The target was a DUF1844 domain-containing protein from Gammaproteobacteria. Its binding site combined a helical face, where acidic residues flanked a hydrophobic patch, with a neighbouring loop and the N-terminal tail.

Target sequence: MAQLQLSTQLISQVCETLEQNDAGAADPGIASQYLSAIIGFLLGQQNMPLSQKEEILEELGAFALHVVKDVEQQRQQQSARPAAPPQEAFGIWKPGMS

Starting minibinder, 78 residues: SISYADLTPSEKERIDGYADDAEALLRKMHRKGLISEAERDEALREVREIREAGDIPGQMNLQMSIIAEGISRRAAAN

Co-folded model of the target and the binder:
Amino acid sequence: MAQLQLSTQLISQVCETLEQNDAGAADPGIASQYLSAIIGFLLGQQNMPLSQKEEILEELGAFALHVVKDVEQQRQQQSARPAAPPQEAFGIWKPGMS
Amino acid sequence: SISYADLTPSEKERIDGYADDAEALLRKMHRKGLISEAERDEALREVREIREAGDIPGQMNLQMSIIAEGISRRAAAN
């Protein structure tokens, strides 16, 4: 069985590629539309019945939903427990302080 | 730190989501004849081992790999 691995570097490289092609893809919604179309093209090229492609799309969607939930939890943890003020609190940055 | 018991409730939900879907997918692939009973059981053992280790990225990667295997098996069958 193939061993797949997602990395933050891969995510960044893909996003950079989309932005180089279309600066509007800096918006995650637009980037997601490009990726959805790419998935459709790649899956459409597979030699299998449409019903099987539909099943695969459901499997891909369920997986993507778990990733969405992971990212949502990470964002909530960062917002609810922000990192200590950036090192600027130690002398570099003083926004609006008297 | 290294085990499921050490995960927060939120982290348990994350790893369980991947693991439960991977298990359901493996059972479906076997019902469809895409994998053998032995292949299903070996992959289920891997799902369990990664979950018990509390390895959330590993569980995500395994589900992704199982989906890819299902795609490959369907393509080979056609």

Initially, the binder's helix 1 ran along the target from Glu55 to Gln73, while its helix 3 covered the target's Ile56, Phe63 and tail. All structures and changes in binding described here came from computational modelling, and none was measured. Each mutant was compared with the parent sequence, meaning the best design up to that point.

## Mutant 1

Glu13→Asn/Arg14→Glu/Gln63→Val was a poorer predicted binder. In helix 1, Arg14 had formed a salt bridge with target Asp70, and glutamate put a like charge beside that carboxylate. Repulsion was a plausible cause, since the other replacements altered little: Asn13 only grazed target Gln73, as before, and Val63 in helix 3 still met target Phe63.

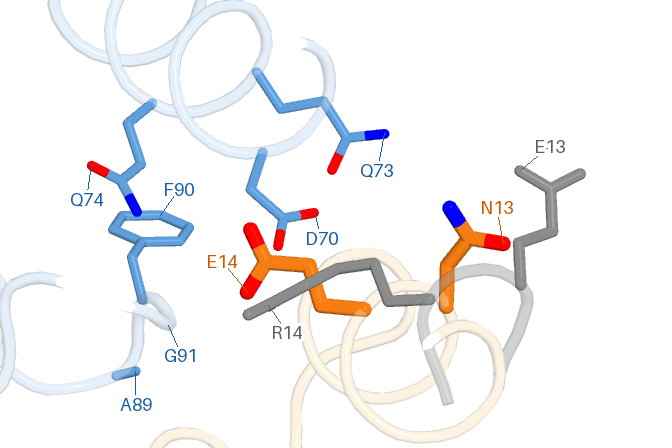
Arg14→Glu and Glu13→Asn, with old side chains in gray, new ones in orange, and target residues including Asp70 and Gln73 in blue. Only one of the repeated predictions is pictured each time, with dashes for its possible hydrogen bonds; some don't hold up in repeat predictions, and the text doesn't count them.

## Mutant 2

Arg14→Met/Ile71→Leu was predicted to impair binding. Methionine lay against target Asp70 and Gln73 as arginine had, but could not form the salt bridge. Leu71 in helix 3 kept the contact with target Ile56. The missing charge may have mattered, although the changed branching at 71 could also have contributed.

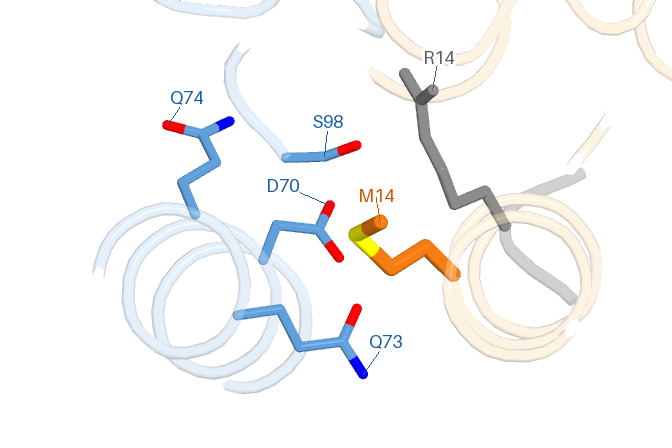
Arg14→Met beside target Asp70, Gln73 and Gln74.

## Mutant 3

With Arg14→Asn/Asn61→Ile, computed binding went down. The short Asn14 scarcely reached target Asp70. In helix 3, Asn61 had rested against target Gln5 and hydrogen-bonded to the backbone of target Leu6; isoleucine, lacking a polar group, did neither. The binder also shifted on the target, perhaps because both helices had lost an attachment.

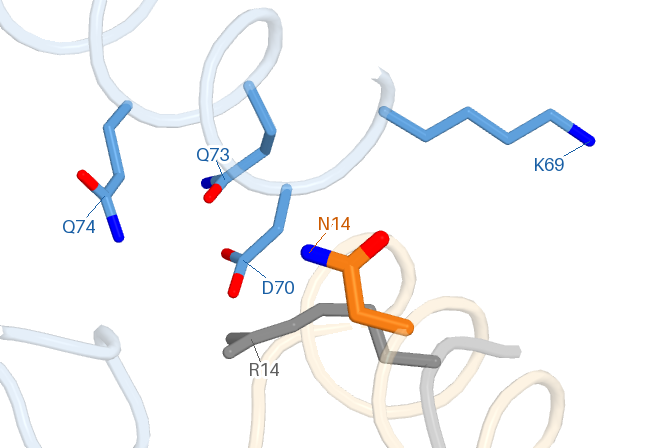
Arg14→Asn with target Lys69, Asp70 and Gln73.

## Mutant 4

Pro57→Ala/Gln63→Thr was predicted to improve binding, and became the parent sequence. The contacts did not explain why. Position 57 had no persistent partner before or after, Thr63 met target Phe63 as glutamine had, and binder Asp21 even lost its hydrogen bond to target His66. Removing a proline may have favored helix 3, but neither replacement was tried alone.

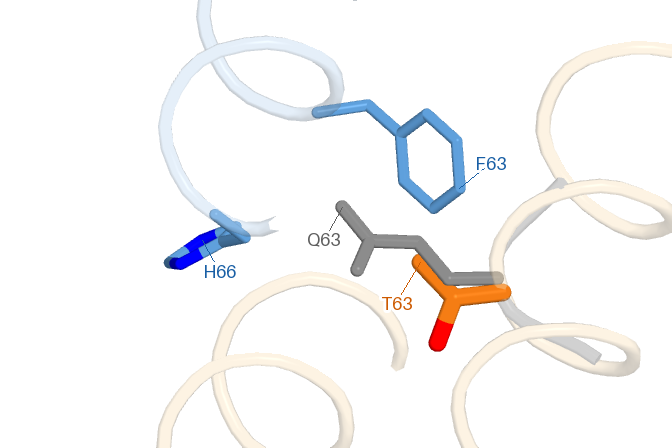
Gln63→Thr next to target Phe63 and His66.

## Mutant 5

Asp21→Thr/Thr63→Trp/Ser65→His was predicted to be strongly deleterious. The complex could not be modelled reliably, so the new contacts were unknown. In the parent, Asp21 touched target His66, Thr63 touched target Phe63, and Ser65 hydrogen-bonded to the backbone of target Ala2 and Leu4. Bulky rings at the two helix 3 positions may simply have lacked room.

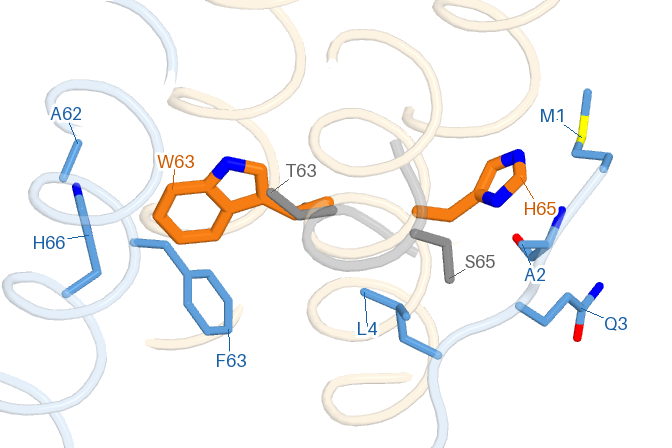
Ser65→His and Thr63→Trp with target Met1 through Leu4, Phe63 and His66.

## Mutant 6

Tyr18→Arg/Ile56→Val was a much poorer predicted binder. From helix 1, Tyr18 had spanned target Phe63, His66 and Asp70, hydrogen-bonding to the last. Arginine made a salt bridge to that aspartate and still met the histidine, but left the phenylalanine. Binder Val56 hardly engaged the target, so loss of the aromatic ring seemed the likelier cause.

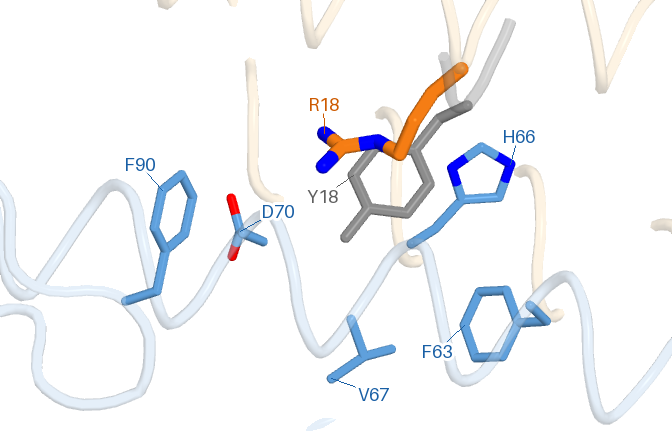
Tyr18→Arg among target Phe63, His66, Val67 and Asp70.

## Mutant 7

With Glu11→Thr/Asp21→Tyr/Leu25→Arg, computed binding went up, and all three helix 1 replacements entered the parent sequence. Where Asp21 had met only target His66, tyrosine also lay against target Phe63 and hydrogen-bonded to its backbone. Arg25 retained leucine's contact with target Glu59 and added a salt bridge, while Thr11 made no lasting contact.

Broader aromatic coverage and a complementary charge probably outweighed the losses, which included the hydrogen bond from the backbone of binder Gly17 to target His66. The individual contributions could not be separated.

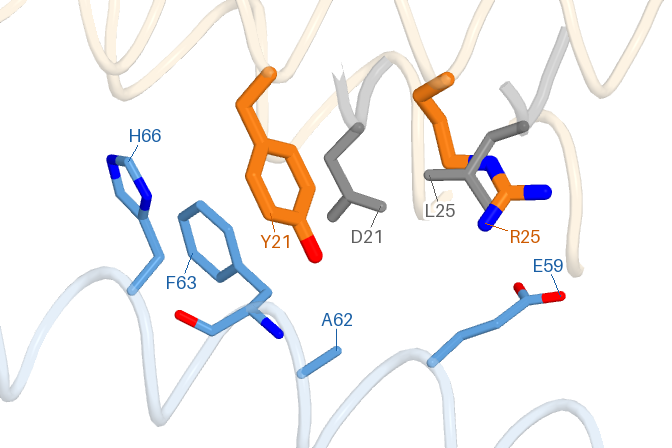
Asp21→Tyr and Leu25→Arg with target Glu59, Ala62, Phe63 and His66.

## Mutant 8

Lys32→Leu/Glu69→Phe was predicted to be deleterious. Leucine removed the salt bridge from helix 1 to target Glu55 and found no new partner. In helix 3, Phe69 still leaned on target Met1 but lacked glutamate's hydrogen bond to the backbone of target Ala2. The added hydrophobicity apparently did not repay these polar losses.

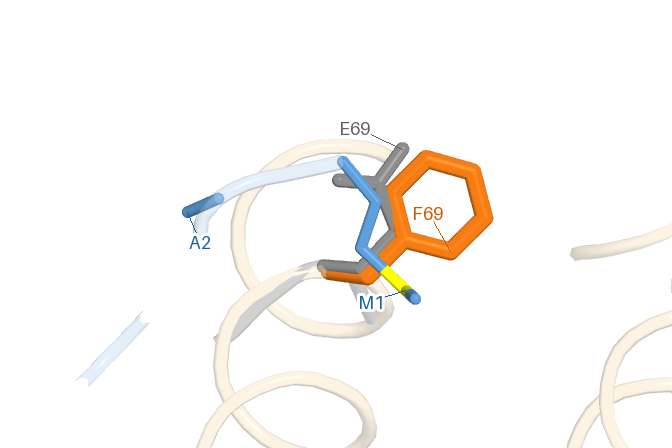
Glu69→Phe beside target Met1 and Ala2.

## Mutant 9

Glu13→Arg/Gly17→Ser/Asn61→Ser gave a poorer predicted binder. In helix 1, Ser17 gained a hydrogen bond to target His66, while Arg13 lost the one that Glu13 made to target Gln73 in this parent. Ser61 only skimmed the tail, probably being too short to reproduce asparagine's bond to the backbone of target Leu6.

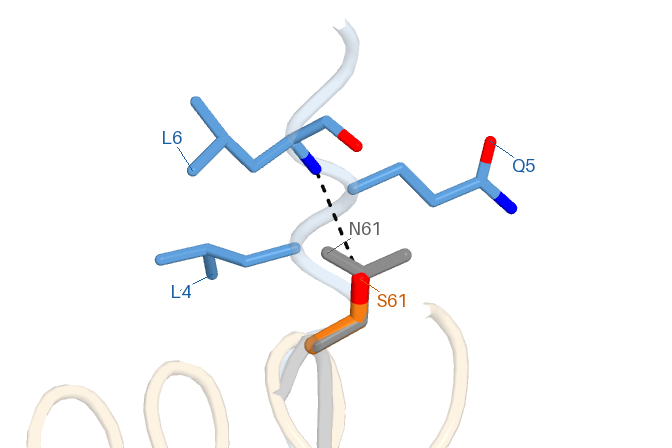
Asn61→Ser with target Leu4, Gln5 and Leu6.

## Mutant 10

Asn61→Thr/Glu69→Asp/Arg74→Tyr was predicted to impair binding severely. No dependable arrangement of the complex emerged, leaving only the parent's contacts as a guide. There, Asn61 and Glu69 bonded to the backbone of the target's tail, and Arg74 in helix 3 paired with target Glu55 and Glu59. Shortening the first two side chains while removing that positive charge may have loosened much of the helix.

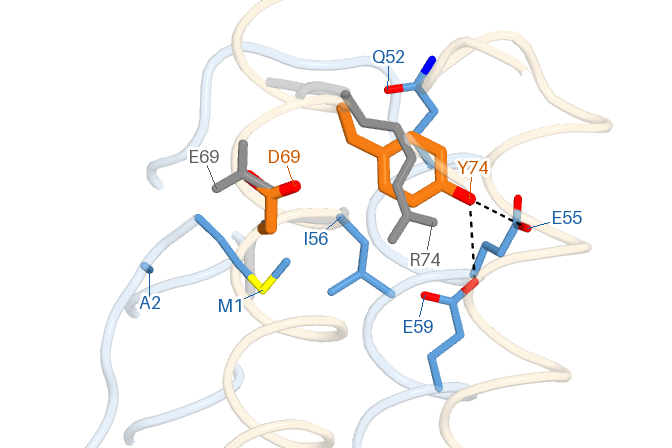
Arg74→Tyr and Glu69→Asp with target Met1, Ala2, Glu55, Ile56 and Glu59.

## Mutant 11

For Arg14→Leu/Asn61→Asp/Ala75→Val, computed binding went down. Leu14 touched target Lys69, Asp70 and Gln73, but the salt bridge was gone. Asp61 preserved the bond to the backbone of target Leu6 while losing contact with target Leu4, and Val75 in helix 3 engaged target Gln46 and Met48 more fully. The lost charge at 14 was again a reasonable suspect.

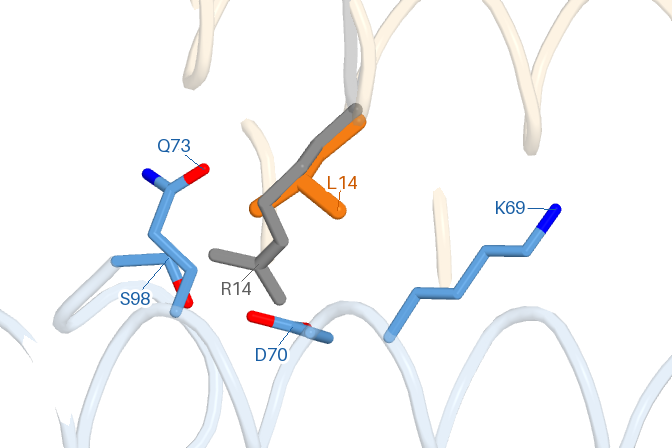
Arg14→Leu near target Lys69, Asp70 and Gln73, with the old binder superimposed on the new pose.

## Mutant 12

Arg40→Lys/Met64→Leu/Asn78→Gln was a poorer predicted binder, for no reason evident in the contacts. Position 40 in helix 2 stayed out of the interface, and the terminal Gln78 kept the hydrogen bond to target Gln52. In helix 3, Leu64 met target Leu4, Leu6 and Phe63 just as methionine had, though the flexible, unbranched methionine may have fitted them better.

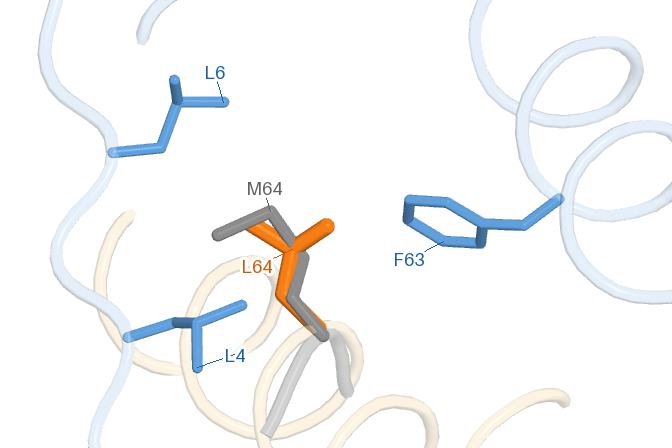
Met64→Leu among target Leu4, Leu6 and Phe63.

## Mutant 13

Ser65→Val/Ile71→Val/Ala75→Tyr sent computed binding sharply down. Val65 lay along the target's tail without serine's hydrogen bonds, and binder Ala68 and Glu69 lost interactions there too. The smaller Val71 kept target Ile56 but no longer reached target Leu60, while Tyr75 settled against target Gln46 and Met48. The pattern suggested that the serine hydroxyl helped position the tail for neighbouring residues.

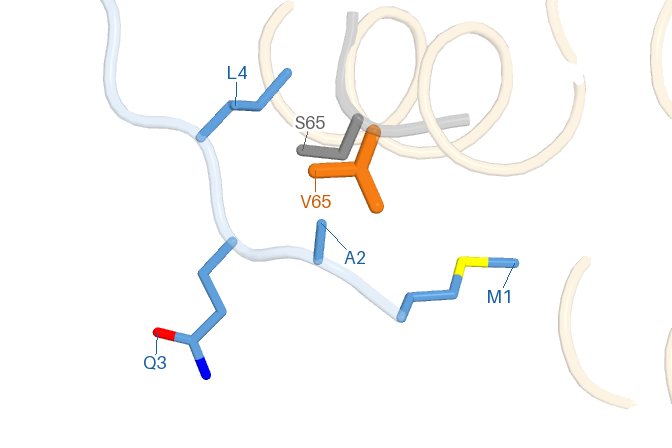
Ser65→Val alongside target Met1, Ala2, Gln3 and Leu4.

## Mutant 14

Ser10→Tyr/Tyr18→Lys was predicted to be highly deleterious. Early in helix 1, Tyr10 exchanged serine's hydrogen bond to target Gln77 for bonds to the backbone of target Gln73 and Gln74. Lys18 paired with target Asp70 but abandoned target Phe63 and His66. As with arginine, a salt bridge seemed a poor substitute for the ring.

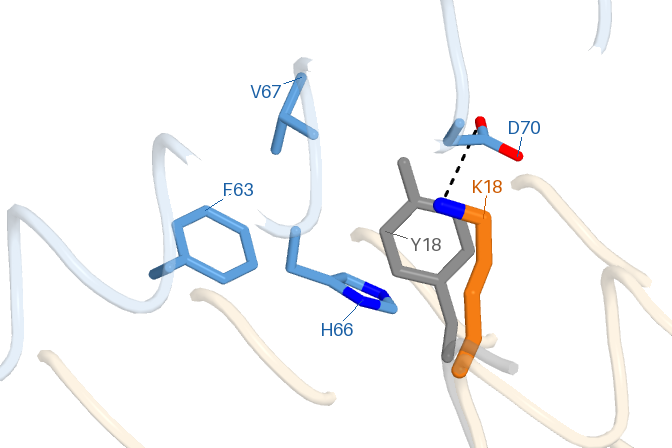
Tyr18→Lys with target Phe63, His66, Val67 and Asp70.

## Mutant 15

Arg25→Leu/Met64→Gln/Ala68→Arg produced a far poorer predicted binder. Restoring Leu25 removed the salt bridge to target Glu59. Gln64 lost target Leu6 and brought an amide into a hydrophobic cluster, and Arg68 met target Ala2 instead of Leu4, where alanine had nestled. Any of these could have contributed.

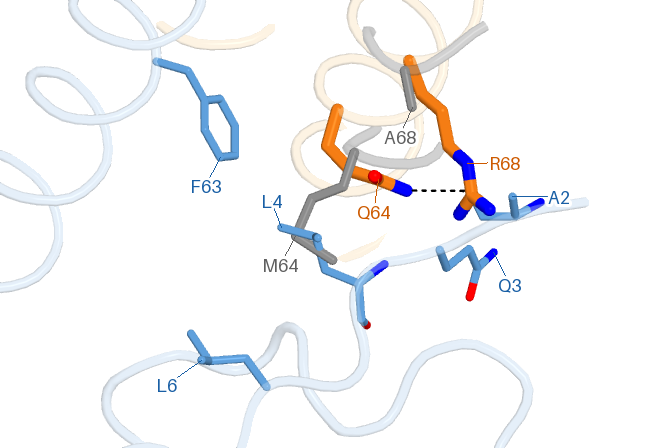
Met64→Gln and Ala68→Arg with target Ala2, Leu4, Leu6 and Phe63.

## Mutant 16

Leu62→Glu/Ala68→Lys, both in helix 3, was predicted to impair binding greatly. Position 62 remained at the fringe of the interface. Lys68 still touched target Leu4, but binder Glu69 lost its bond to target Ala2, and binder Arg74 came away from target Ile56. A long, charged side chain probably fitted badly where alanine had sat, although Glu62 might also have unsettled the binder itself.

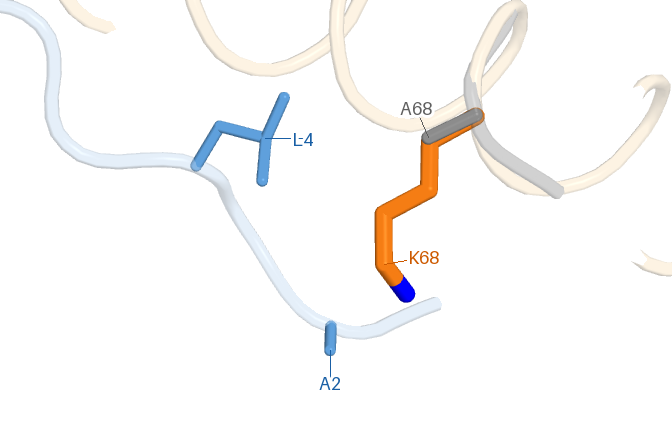
Ala68→Lys next to target Ala2 and Leu4.

## Mutant 17

With Thr8→Gly/Tyr18→Leu, computed binding went down steeply. Position 8, in a loop, had little to do with the target in either form. Leu18 only brushed target Phe63 and His66 and could not hydrogen-bond to target Asp70, which binder Tyr4 engaged instead. Hydrophobicity alone appeared insufficient at 18 without tyrosine's reach, flat face and hydroxyl.

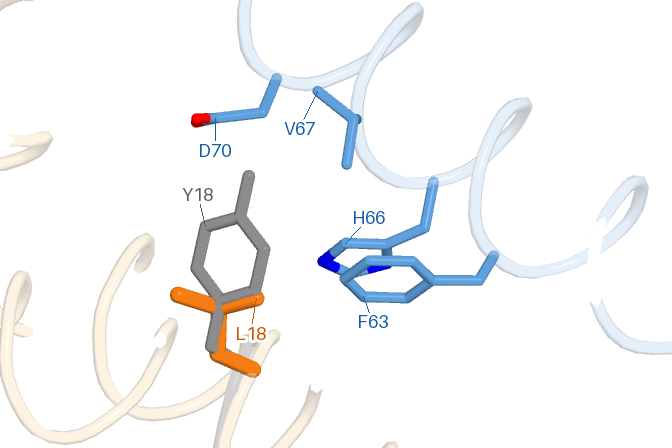
Tyr18→Leu near target Phe63, His66, Val67 and Asp70.

## Mutant 18

Arg14→His/Tyr21→Phe/Glu46→Asp was a much poorer predicted binder. His14 lost the salt bridge to target Asp70. Phe21 covered target Ala62, Phe63 and His66 but had no hydroxyl for the backbone hydrogen bond, and Asp46 in helix 2 gave up only a glancing contact with target Met1. The polar losses in helix 1 offered the likeliest explanation, in unknown proportions.

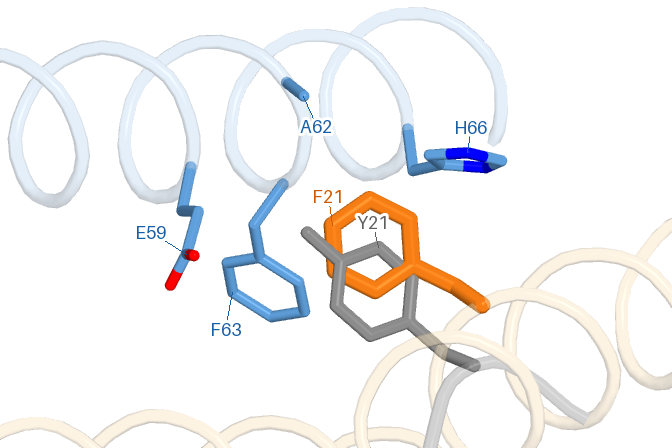
Tyr21→Phe with target Glu59, Ala62, Phe63 and His66.

## What the target wanted from a binder

The best design was mutant 7, a far better predicted binder than the start, with a confidently modelled interface. In all, it carried Glu11→Thr/Asp21→Tyr/Leu25→Arg/Pro57→Ala/Gln63→Thr.

Final sequence: SISYADLTPSTKERIDGYADYAEARLRKMHRKGLISEAERDEALREVREIREAGDIAGQMNLTMSIIAEGISRRAAAN

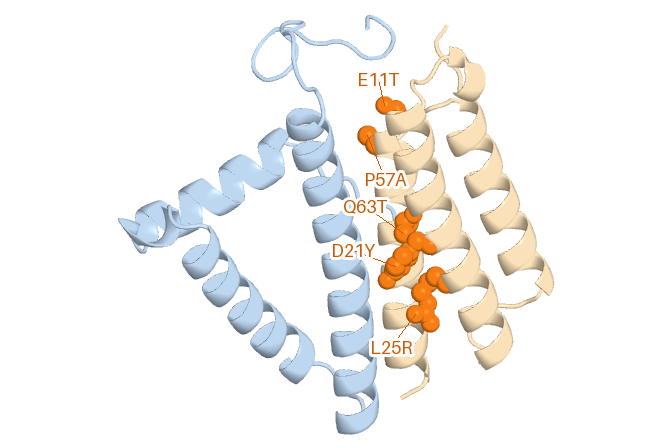
The final complex, with the target in pale blue, the binder in pale orange, and side chains that differ from the start as orange spheres.

Because replacements always came in groups, the preferences at single positions remained inferences. Along helix 1, the predictions favored aromatic residues flanked by positive charges. Binder Tyr18 and Tyr21 covered target Phe63 and His66 while also making hydrogen bonds, and binder Arg14, Arg25 and Lys32 paired with target Asp70, Glu59 and Glu55, respectively. Arg74 reached the same glutamates from helix 3.

Elsewhere on helix 3, they favored a compact Thr63, alongside Ala57, and nonpolar Met64 and Ile71 against the target's hydrophobic residues. The target's tail was best served by a small Ala68 and by polar side chains able to bond to its backbone: Asn61, Ser65 and Glu69.

The predictions argued against neutralizing or reversing the charge at 14, trading Tyr18 for a basic or aliphatic residue, and enlarging 65 or 68. New contacts at the edges of the site did not rescue designs that had given up these central interactions.